Design review of a nanobody against a deazaflavin-dependent oxidoreductase

The target was a nitroreductase family deazaflavin-dependent oxidoreductase from Actinomycetota: MKHLFRLGTTLHAKIVKATGKLGGGTEDGSVLVLEHTGAKSGKSRETPLMFLNGDGGYLVCGSMAGAPKHPAWYHNLKANPDAVITVDRREVPVRARELEGKERSTAWERFTRQNDRWEQYQSKTERTLPLLLLEPR

The starting nanobody and first reference, numbered sequentially along its chain, was: QVQLQESGGGLVQAGGSLRLSCAASGSTSGILTQGWYRQAPGKLRELVAAINFLGRINYADSVKGRFTISRDNAKNTVYLQMNSLKAEDTAVYYCNAVLVFGGPTEDYWGQGTQVTVSS

Computed backbone of the complex, before any changes:
């Protein structure tokens, strides 16, 4: 069952990666599309992410469903923090900043209140799931 | 978690119409796509129609011009209007939602609703 629906995820990825020209940005305001540059390849990549509205930006979490390694988009943003997101049917230039200490703890509480899935992901791995604020620039 | 509840299936004569509804409840932030798949006995489940978070719609070729997907975000409900039904449309129809968090997606499925088209 899951393998059959995973083979269908290529269609879902194409639907997500379609330009916003026919429908524009997000309708519900909870998903953005991150355009980021592969640190090794130099190629542009587009990754949909759930976000929360943060102070002066967009909060995202590198959960990778609790996998043992951080997602590629996290490493790409650490190497090149200037990126572009598509949100609310518009492109927004942003600069990524990883949250630390108390700022991270506060943001993490917001994620866990939004959905207990985030804590479930954290429980599956030894790594601390990174939180980033994507700040408009 | 997201729960999906389908309704609107049943028996209909060829050439007739049905409207399927899929209500989503629970934690619905992060919905990337919502849509309908169908599965006839002995066959693989196949895409019928999907709508993404940008409002872009995709239909299977076999239903274009006959089926219409729509979404009411206020009710977290997706609809499938099925017109000009044919015997080959007989299947169990499943509502699907794909959610994204911080990378990989997760699929959620309804229990399915039977659509039977008699000639």
């Amino acid at each position: 069952m899951k393998h059959l629906f995973r083979l269908g995820t290529t269609l879902h990825a194409k639907i997500v990666k379609a330009t916003g020209k026919l429908g524009g940005g997000t309708e519900d305001g909870s998903v953005l599309v991150l355009e980021h540059t592969g640190a090794k390849s130099g190629k542009s990549r587009e990754t949909p992410l759930m976000f929360l509205n943060g102070d002066g930006g967009y909060l995202v979490c590198g959960s990778m469903a609790g996998a043992p390694k951080h997602p590629a988009w996290y490493h790409n943003l650490k190497a090149n923090p200037d990126a572009v997101i598509t949100v609310d049917r518009r492109e927004v230039p942003v600069r990524a900043r990883e949250l630390e200490g108390k700022e991270r703890s506060t943001a993490w509480e917001r994620f866990t209140r939004q959905n207990d899935r985030w804590e479930q992901y954290q429980s599956k791995t030894e790594r601390t799931l990174p939180l980033l604020l994507l700040e408009p620039r | 978690q997201v729960q999906l509840q389908e309704s609107g299936g049943g028996l209909v004569q060829a050439g007739g119409s049905l409207r399927l509804s899929c209500a989503a409840s629970g934690s619905t932030s992060g919905i990337l796509t919502q849509g309908w798949y169908r599965q006839a006995p002995g066959k693989l489940r196949e895409l019928v129609a999907a709508i993404n978070f940008l409002g872009r719609i995709n239909y299977a070729d076999s239903v274009k011009g006959r089926f219409t997907i729509s979404r009411d975000n206020a009710k977290n409900t997706v609809y499938l209007q099925m017109n000009s039904l044919k015997a080959e449309d007989t299947a169990v129809y499943y509502c699907n939602a794909v959610l994204v968090f911080g990378g990989p997606t997760e699929d959620y499925w309804g229990q399915g609703t039977q659509v039977t088209v008699s000639s």

All structures and effects on binding were computed, and none was tested by experiment.

1. When V98I/G102S was introduced, the prediction was looser binding. In the reference, the backbone of Gly102 in the binder's CDR3 hydrogen-bonded to target Ser63, Met64 and Trp73, while binder Val98 had no lasting contact. The candidate could not be placed reliably on the target. A serine side chain may have crowded that close backbone approach, although the two changes were not separated.

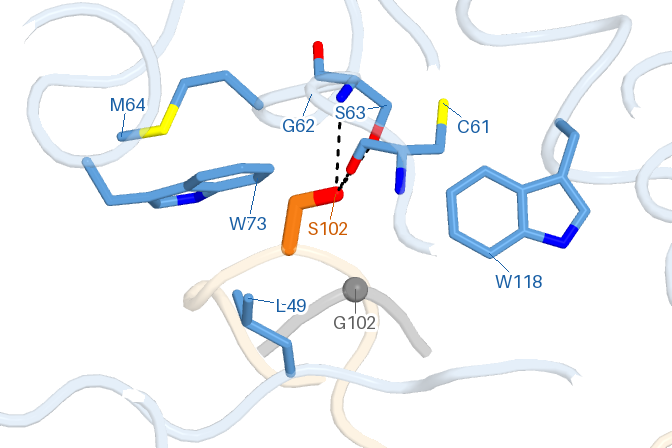
G102S among target residues including Ser63, Met64 and Trp73, with the old side chain in gray, the new one in orange and the target's residues in blue. Each close-up shows one of several predicted models, with close polar atoms joined by dashes; a bond that most other predictions lack is treated as absent in the text.

2. Predicted binding to the target under V98I/E106D was severely impaired. Binder Glu106, in CDR3, had formed a salt bridge with target Arg117 and a hydrogen bond with target Tyr121. Aspartate keeps the charge but is one carbon shorter, so it may have failed to reach these partners. The candidate's placement was too uncertain to confirm this, and V98I may also have contributed.

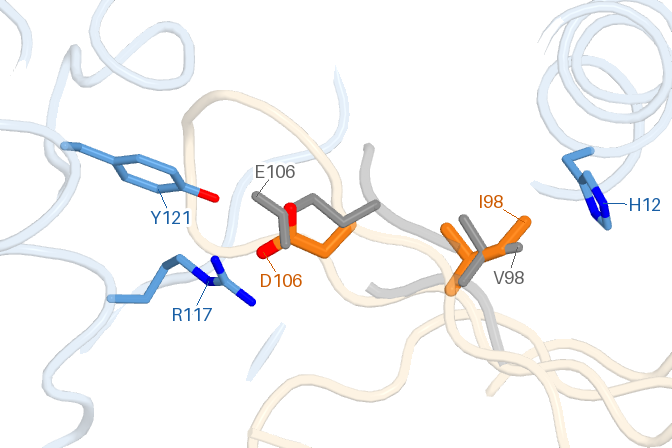
V98I/E106D laid onto the reference pose, with target His12, Arg117 and Tyr121.

3. In the presence of F101L/G103F, modelled binding appeared greatly diminished. The ring of binder Phe101 had rested against target Arg117, Trp118 and Tyr121, and binder Gly103 had grazed target Leu49 and Met64. No dependable complex emerged. Either the loss of the aromatic face or the new bulk in place of glycine could have upset this stretch of CDR3.

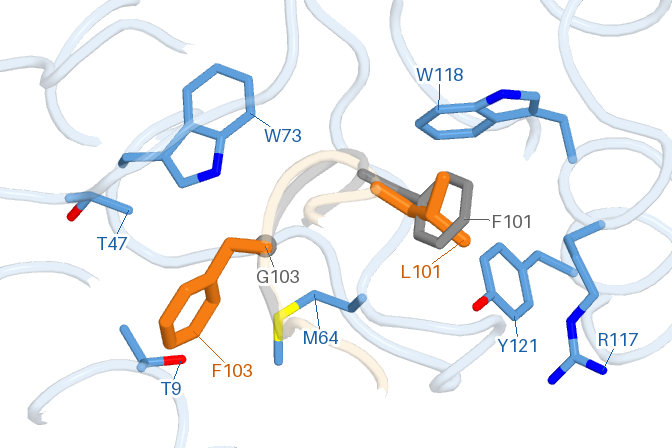
F101L/G103F with target residues including Met64, Trp73, Arg117, Trp118 and Tyr121.

4. Introducing I31L/A50D gave looser predicted binding. Binder Ile31, in CDR1, had only brushed target Val31, and binder Ala50, in CDR2, had no consistent partner. These contacts did not explain the loss, and the candidate's position was unresolved. An altered branch shape or a new charge may have disturbed the nanobody's own packing.

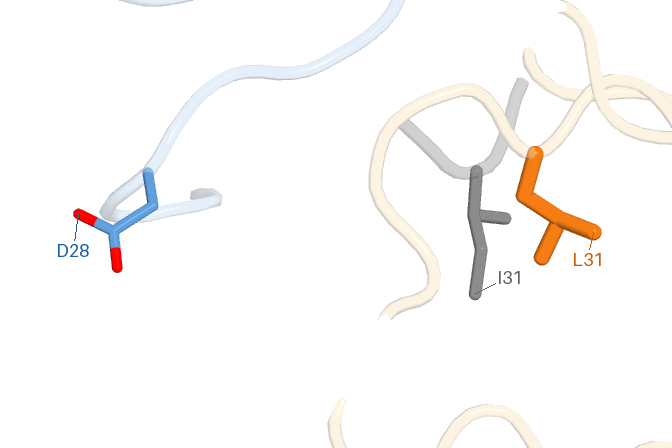
I31L shown with target Asp28.

5. Binding under G102P was computed to be severely impaired. The backbone of binder Gly102 had bonded to target Ser63, Met64 and Trp73, whereas the proline candidate found no reliable arrangement. Proline lacks an amide hydrogen and restricts backbone angles, so it probably could not reproduce the glycine's geometry. This single change showed that position 102 was sensitive on its own.

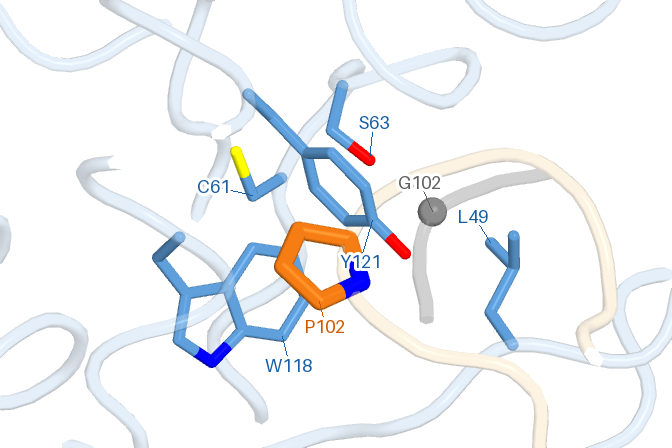
G102P laid onto the reference pose, with target Leu49, Cys61, Ser63, Trp118 and Tyr121.

6. With N96V/D107F present, predicted binding appeared much diminished. On the flanks of the binder's CDR3, Asn96 had made no persistent contact and Asp107 had only skimmed target Phe5. The new contacts could not be established, and the old ones offered little explanation. Replacing two polar residues with hydrophobic ones might have altered how the loop was supported.

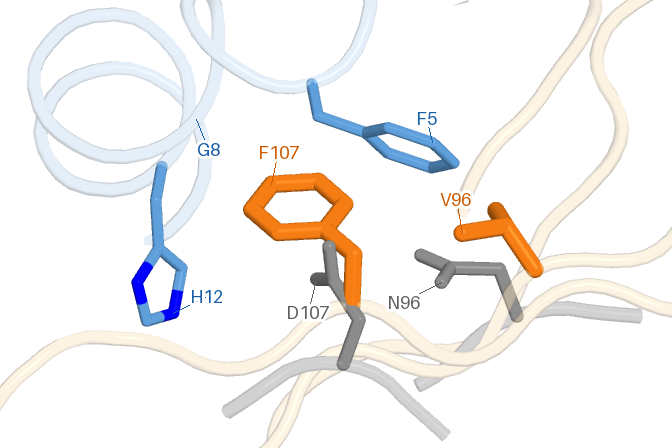
N96V/D107F with target Phe5, Gly8 and His12.

7. When S27Y/G30R was introduced, much looser binding was predicted. In the binder's CDR1, Ser27 had lain at the edge of target Gln114 and Asn115, and the Gly30 backbone had hydrogen-bonded to target Ser30. The candidate had no trustworthy placement. The large side chains may have lacked room, but the loss could not be assigned to either alone.

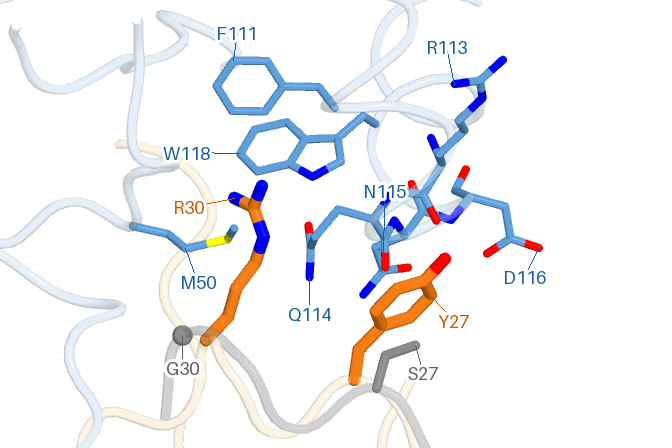
S27Y/G30R laid onto the reference pose, with target residues including Met50, Gln114, Asn115 and Trp118.

8. Predicted binding under D107P was roughly preserved. Binder position 107 gave up its faint contact with target Phe5, and the nanobody shifted. Binder Ser27 and Phe101 gained packing against target Gln114 and Asn115, respectively, while binder Leu32 left target Pro48. The aspartate therefore seemed dispensable, but with no clear gain the starting design remained the reference.

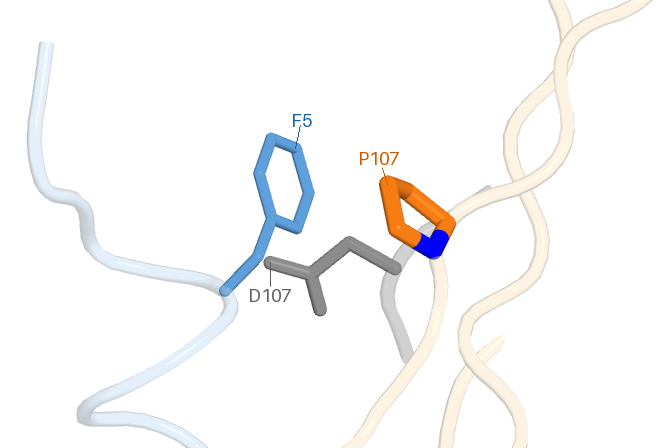
D107P shown with target Phe5.

9. In the presence of P104N, modelled binding appeared enhanced. Binder Pro104, in CDR3, had sat against target Met64 and Ala65. Asparagine kept that packing and added hydrogen bonds to target Ser63, Tyr121 and the Ala65 backbone, plausibly because its amide could satisfy polar groups that the proline ring could not. As the pose adjusted, binder Gln1 reached target Asp116 and binder Val100 met target Met50, while binder Tyr108 lost its hydrogen bond to target Arg117. This candidate became the reference.

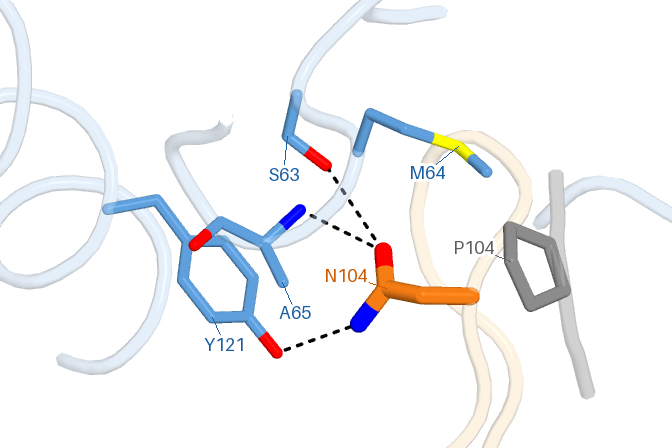
P104N with target Ser63, Met64, Ala65 and Tyr121.

10. Adding S27L/L54Q led to tighter predicted binding. Binder Ser27 had bonded to the backbone of target Gln114 and leaned on target Asn115, whereas Leu27 held no regular contact. In CDR2, binder Gln54 kept the backbone hydrogen bond that Leu54 had made to target Arg89. The nanobody moved, bringing its Ser29 into a hydrogen bond with target Gln114 and parting its Gln1 from target Asp116. These exchanges did not clearly explain the gain, and neither change was isolated. Both joined P104N in the new reference.

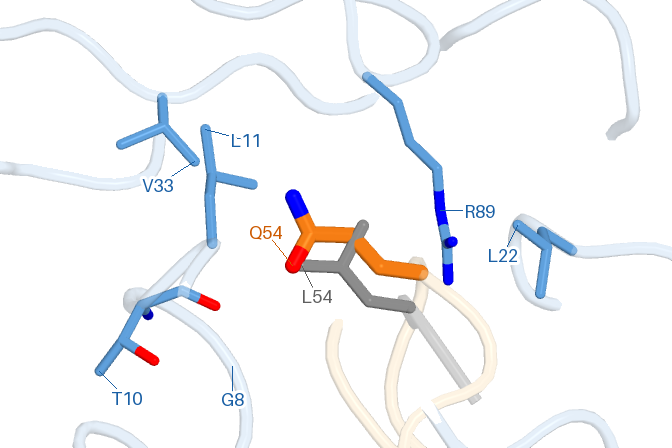
L54Q with target residues including Leu22, Val33 and Arg89.

11. Computed binding under N58L/G102S was severely impaired. Binder position 58, in CDR2, traded a marginal contact with target His3 for packing against target Ile15. Binder Ser102 still bonded to target Ser63 and Trp73, as glycine had, and also reached the backbone of target Cys61. However, the pose moved, binder Asn104 lost its hydrogen bonds to target Ser63 and Ala65, and binder Leu32 left target Pro48. Serine may have made its contacts at a neighbour's expense, although it was never tried alone.

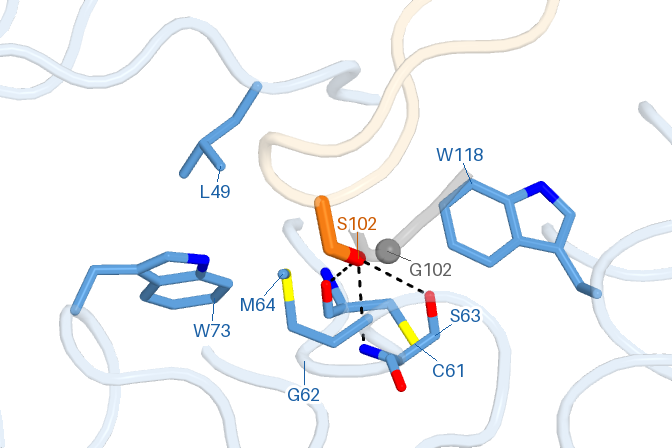
G102S with target residues including Cys61, Gly62, Ser63 and Trp73.

12. With G103Y present, predicted binding appeared greatly diminished. Binder Gly103 had been in light contact with target Thr47, Pro48, Leu49, Met64 and Trp73, and the tyrosine candidate could not be positioned with confidence. Such faint contacts around a glycine probably marked a confined space with no room for a ring, consistent with the earlier candidate containing G103F.

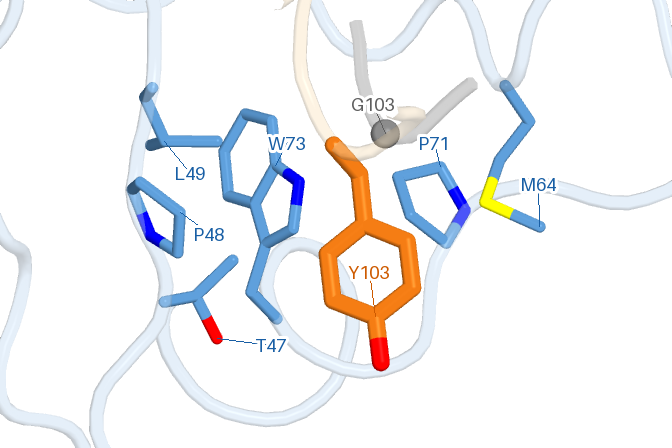
G103Y with target Thr47, Pro48, Leu49, Met64, Pro71 and Trp73.

13. When Q34N was introduced, the prediction was far looser binding. Neither residue at this binder CDR1 position engaged the target steadily, yet the pose changed. Binder Phe101 lost its backbone bond to target Met50 and its packing with target Asn115, and binder Gly102 lost its bond to target Ser63. Binder Tyr108 regained its bond to target Arg117. The longer glutamine may have helped hold CDR3 in place from within the nanobody.

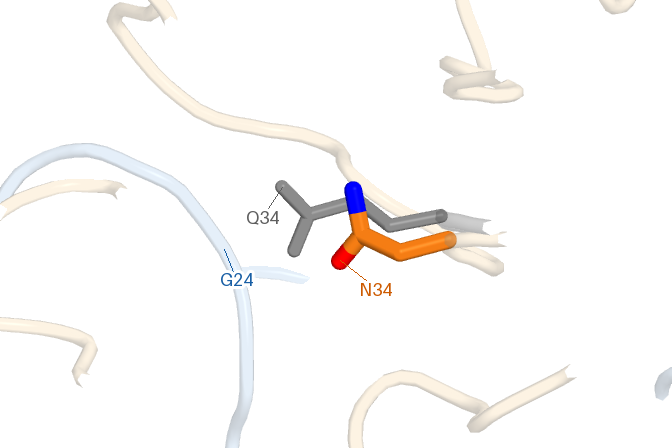
Q34N shown with target Gly24.

14. Binding under F101R was predicted to be heavily impaired. Binder Phe101 had nestled among target Asn115, Arg117, Trp118 and Tyr121, its backbone bonded to that of target Met50. No credible complex was obtained with arginine. A flexible, positive side chain was probably a poor substitute for the phenyl ring, especially beside target Arg117.

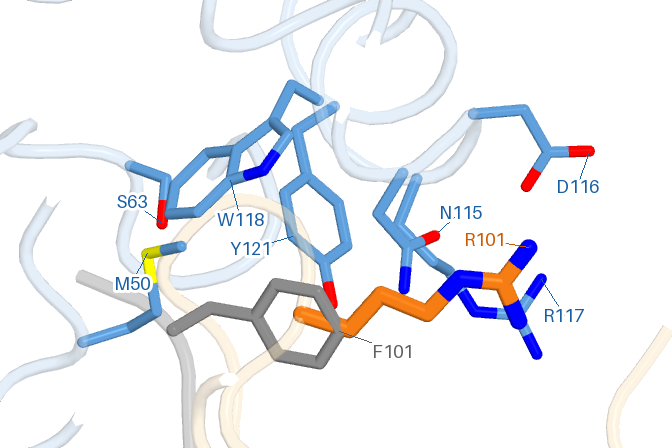
F101R laid onto the reference pose, with target residues including Met50, Arg117, Trp118 and Tyr121.

15. In the presence of I31T, computed binding appeared sharply diminished. Binder Ile31 had lightly touched target Ser30 and Val31, and Thr31 made similarly slight contact with target Leu22 and Val31. Around it the interface rearranged: binder Leu32 moved from target Pro48 to His12, binder Phe53 exchanged target Val31 for Val16 and Leu22, and binder Ser29 lost its bond to target Gln114. Isoleucine's shape and hydrophobicity may have set the CDR1 conformation, which would also fit the loss with I31L/A50D.

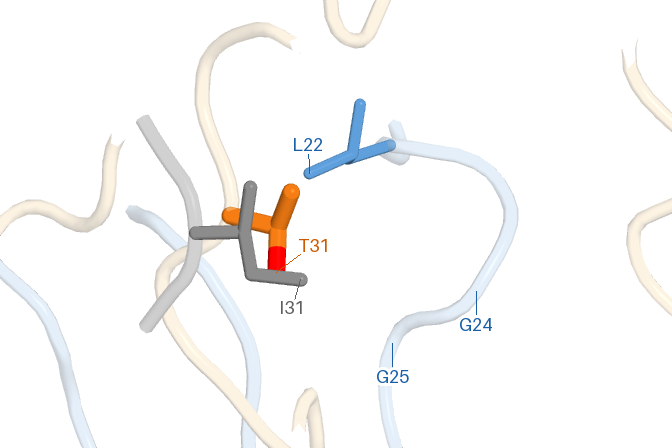
I31T with target Leu22, Gly24 and Gly25.

16. Introducing L99Y produced looser modelled binding. Binder Leu99, in CDR3, had just reached target Asn115, while tyrosine found no stable partner. The pose shifted and binder Leu27 came to rest on target Gln114. The contacts did not account for the decline.

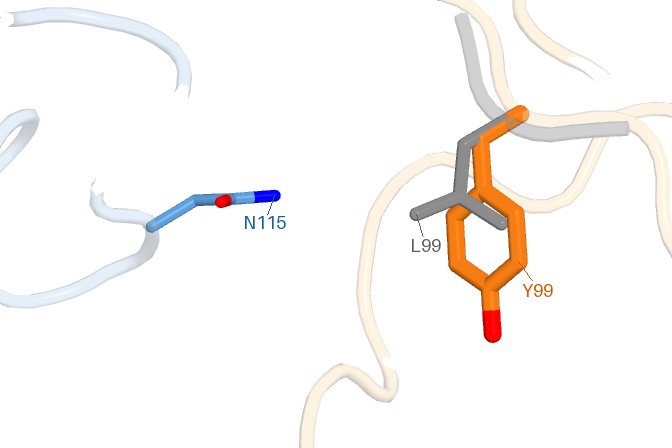
L99Y shown with target Asn115.

17. Predicted binding under F101H was severely impaired. Binder Phe101 had fitted against target Asn115, Arg117, Trp118 and Tyr121, but the histidine candidate's contacts could not be determined. Histidine is also aromatic, though smaller and more polar, which suggested that the site needed the size and hydrophobicity of phenylalanine as well as a flat ring.

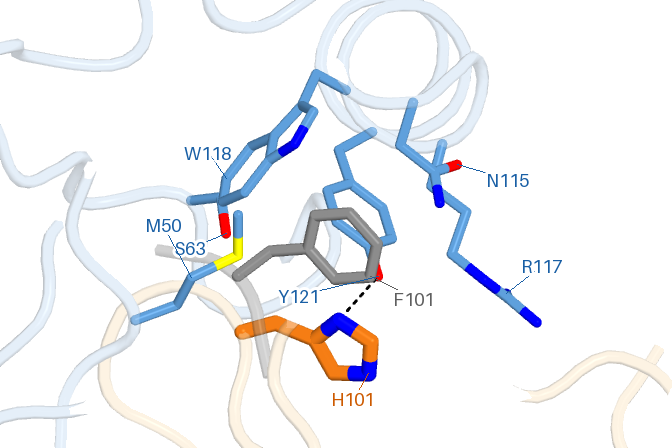
F101H with target residues including Asn115, Arg117, Trp118 and Tyr121.

18. With N58T/F101E present, modelled binding appeared greatly diminished. Binder position 58 lost its glancing contact with target His3. Binder Glu101 kept the backbone bond to target Met50 and the packing with Trp118 and Tyr121, and added hydrogen bonds to target Ser63 and the Met64 and Ala65 backbones. It no longer lay against target Asn115 or Arg117, and in the shifted pose binder Asn104 lost its bonds to target Ser63 and Tyr121. Burying a charge and competing with Asn104 probably outweighed the new bonds, though a role for N58T was not excluded.

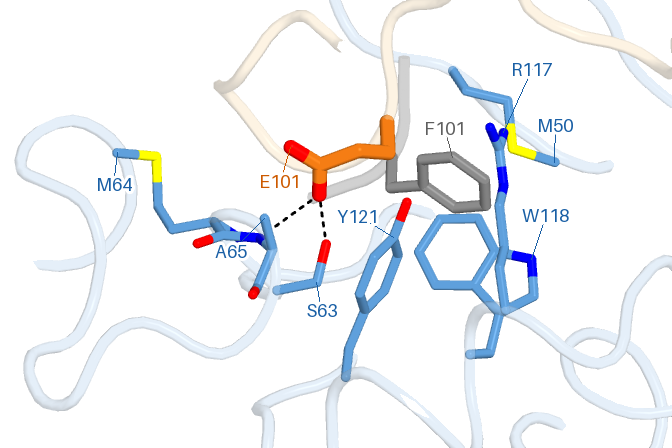
F101E with target residues including Ser63, Met64, Ala65, Trp118 and Tyr121.

The best design was candidate 10, carrying S27L/L54Q/P104N. Its predicted binding was far better than that of the start, and its interface was modelled with moderate confidence. Its sequence was: QVQLQESGGGLVQAGGSLRLSCAASGLTSGILTQGWYRQAPGKLRELVAAINFQGRINYADSVKGRFTISRDNAKNTVYLQMNSLKAEDTAVYYCNAVLVFGGNTEDYWGQGTQVTVSS

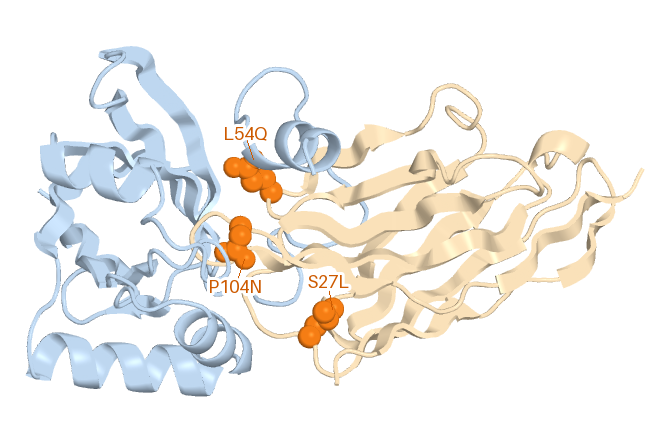
The whole final complex, with the target in pale blue, the binder in pale orange and the side chains changed by S27L/L54Q/P104N as orange spheres.

The predictions favored an interface carried by the binder's CDR3. Hydrophobic Val100 lay against target Val31, Leu49 and Met50, and Phe101 set its ring against target Asn115, Arg117, Trp118 and Tyr121. Glycine was preferred at binder positions 102 and 103, apparently to let the backbone approach target Ser63 and Trp73. Asparagine at binder position 104, the only improvement isolated to one change, supplied hydrogen bonds to target Ser63, Met64, Ala65 and Tyr121. Binder Glu106 offered an acid long enough to reach target Arg117 and Tyr121.

Around this core, the binder's small polar Thr28 and Ser29 bonded to target Gln114, and its Gly30 to target Ser30. Hydrophobic binder residues covered the adjoining strands, with Leu32 on target Pro48 and Phe53 on target Val31 and Val33. Binder Leu27 and Gln54 were favored as a pair, and position 107 tolerated proline in the starting design.

The predictions argued against replacing binder Phe101 with a smaller or charged residue, adding side chains at 102 or 103 and, less certainly, shortening Glu106 or enlarging Gly30. They also favored keeping binder Ile31, Gln34 and Leu99, although these had little or no contact with the target. Candidates that gained hydrogen bonds around target Ser63 while losing some of those made by binder Asn104 were predicted to bind far less well.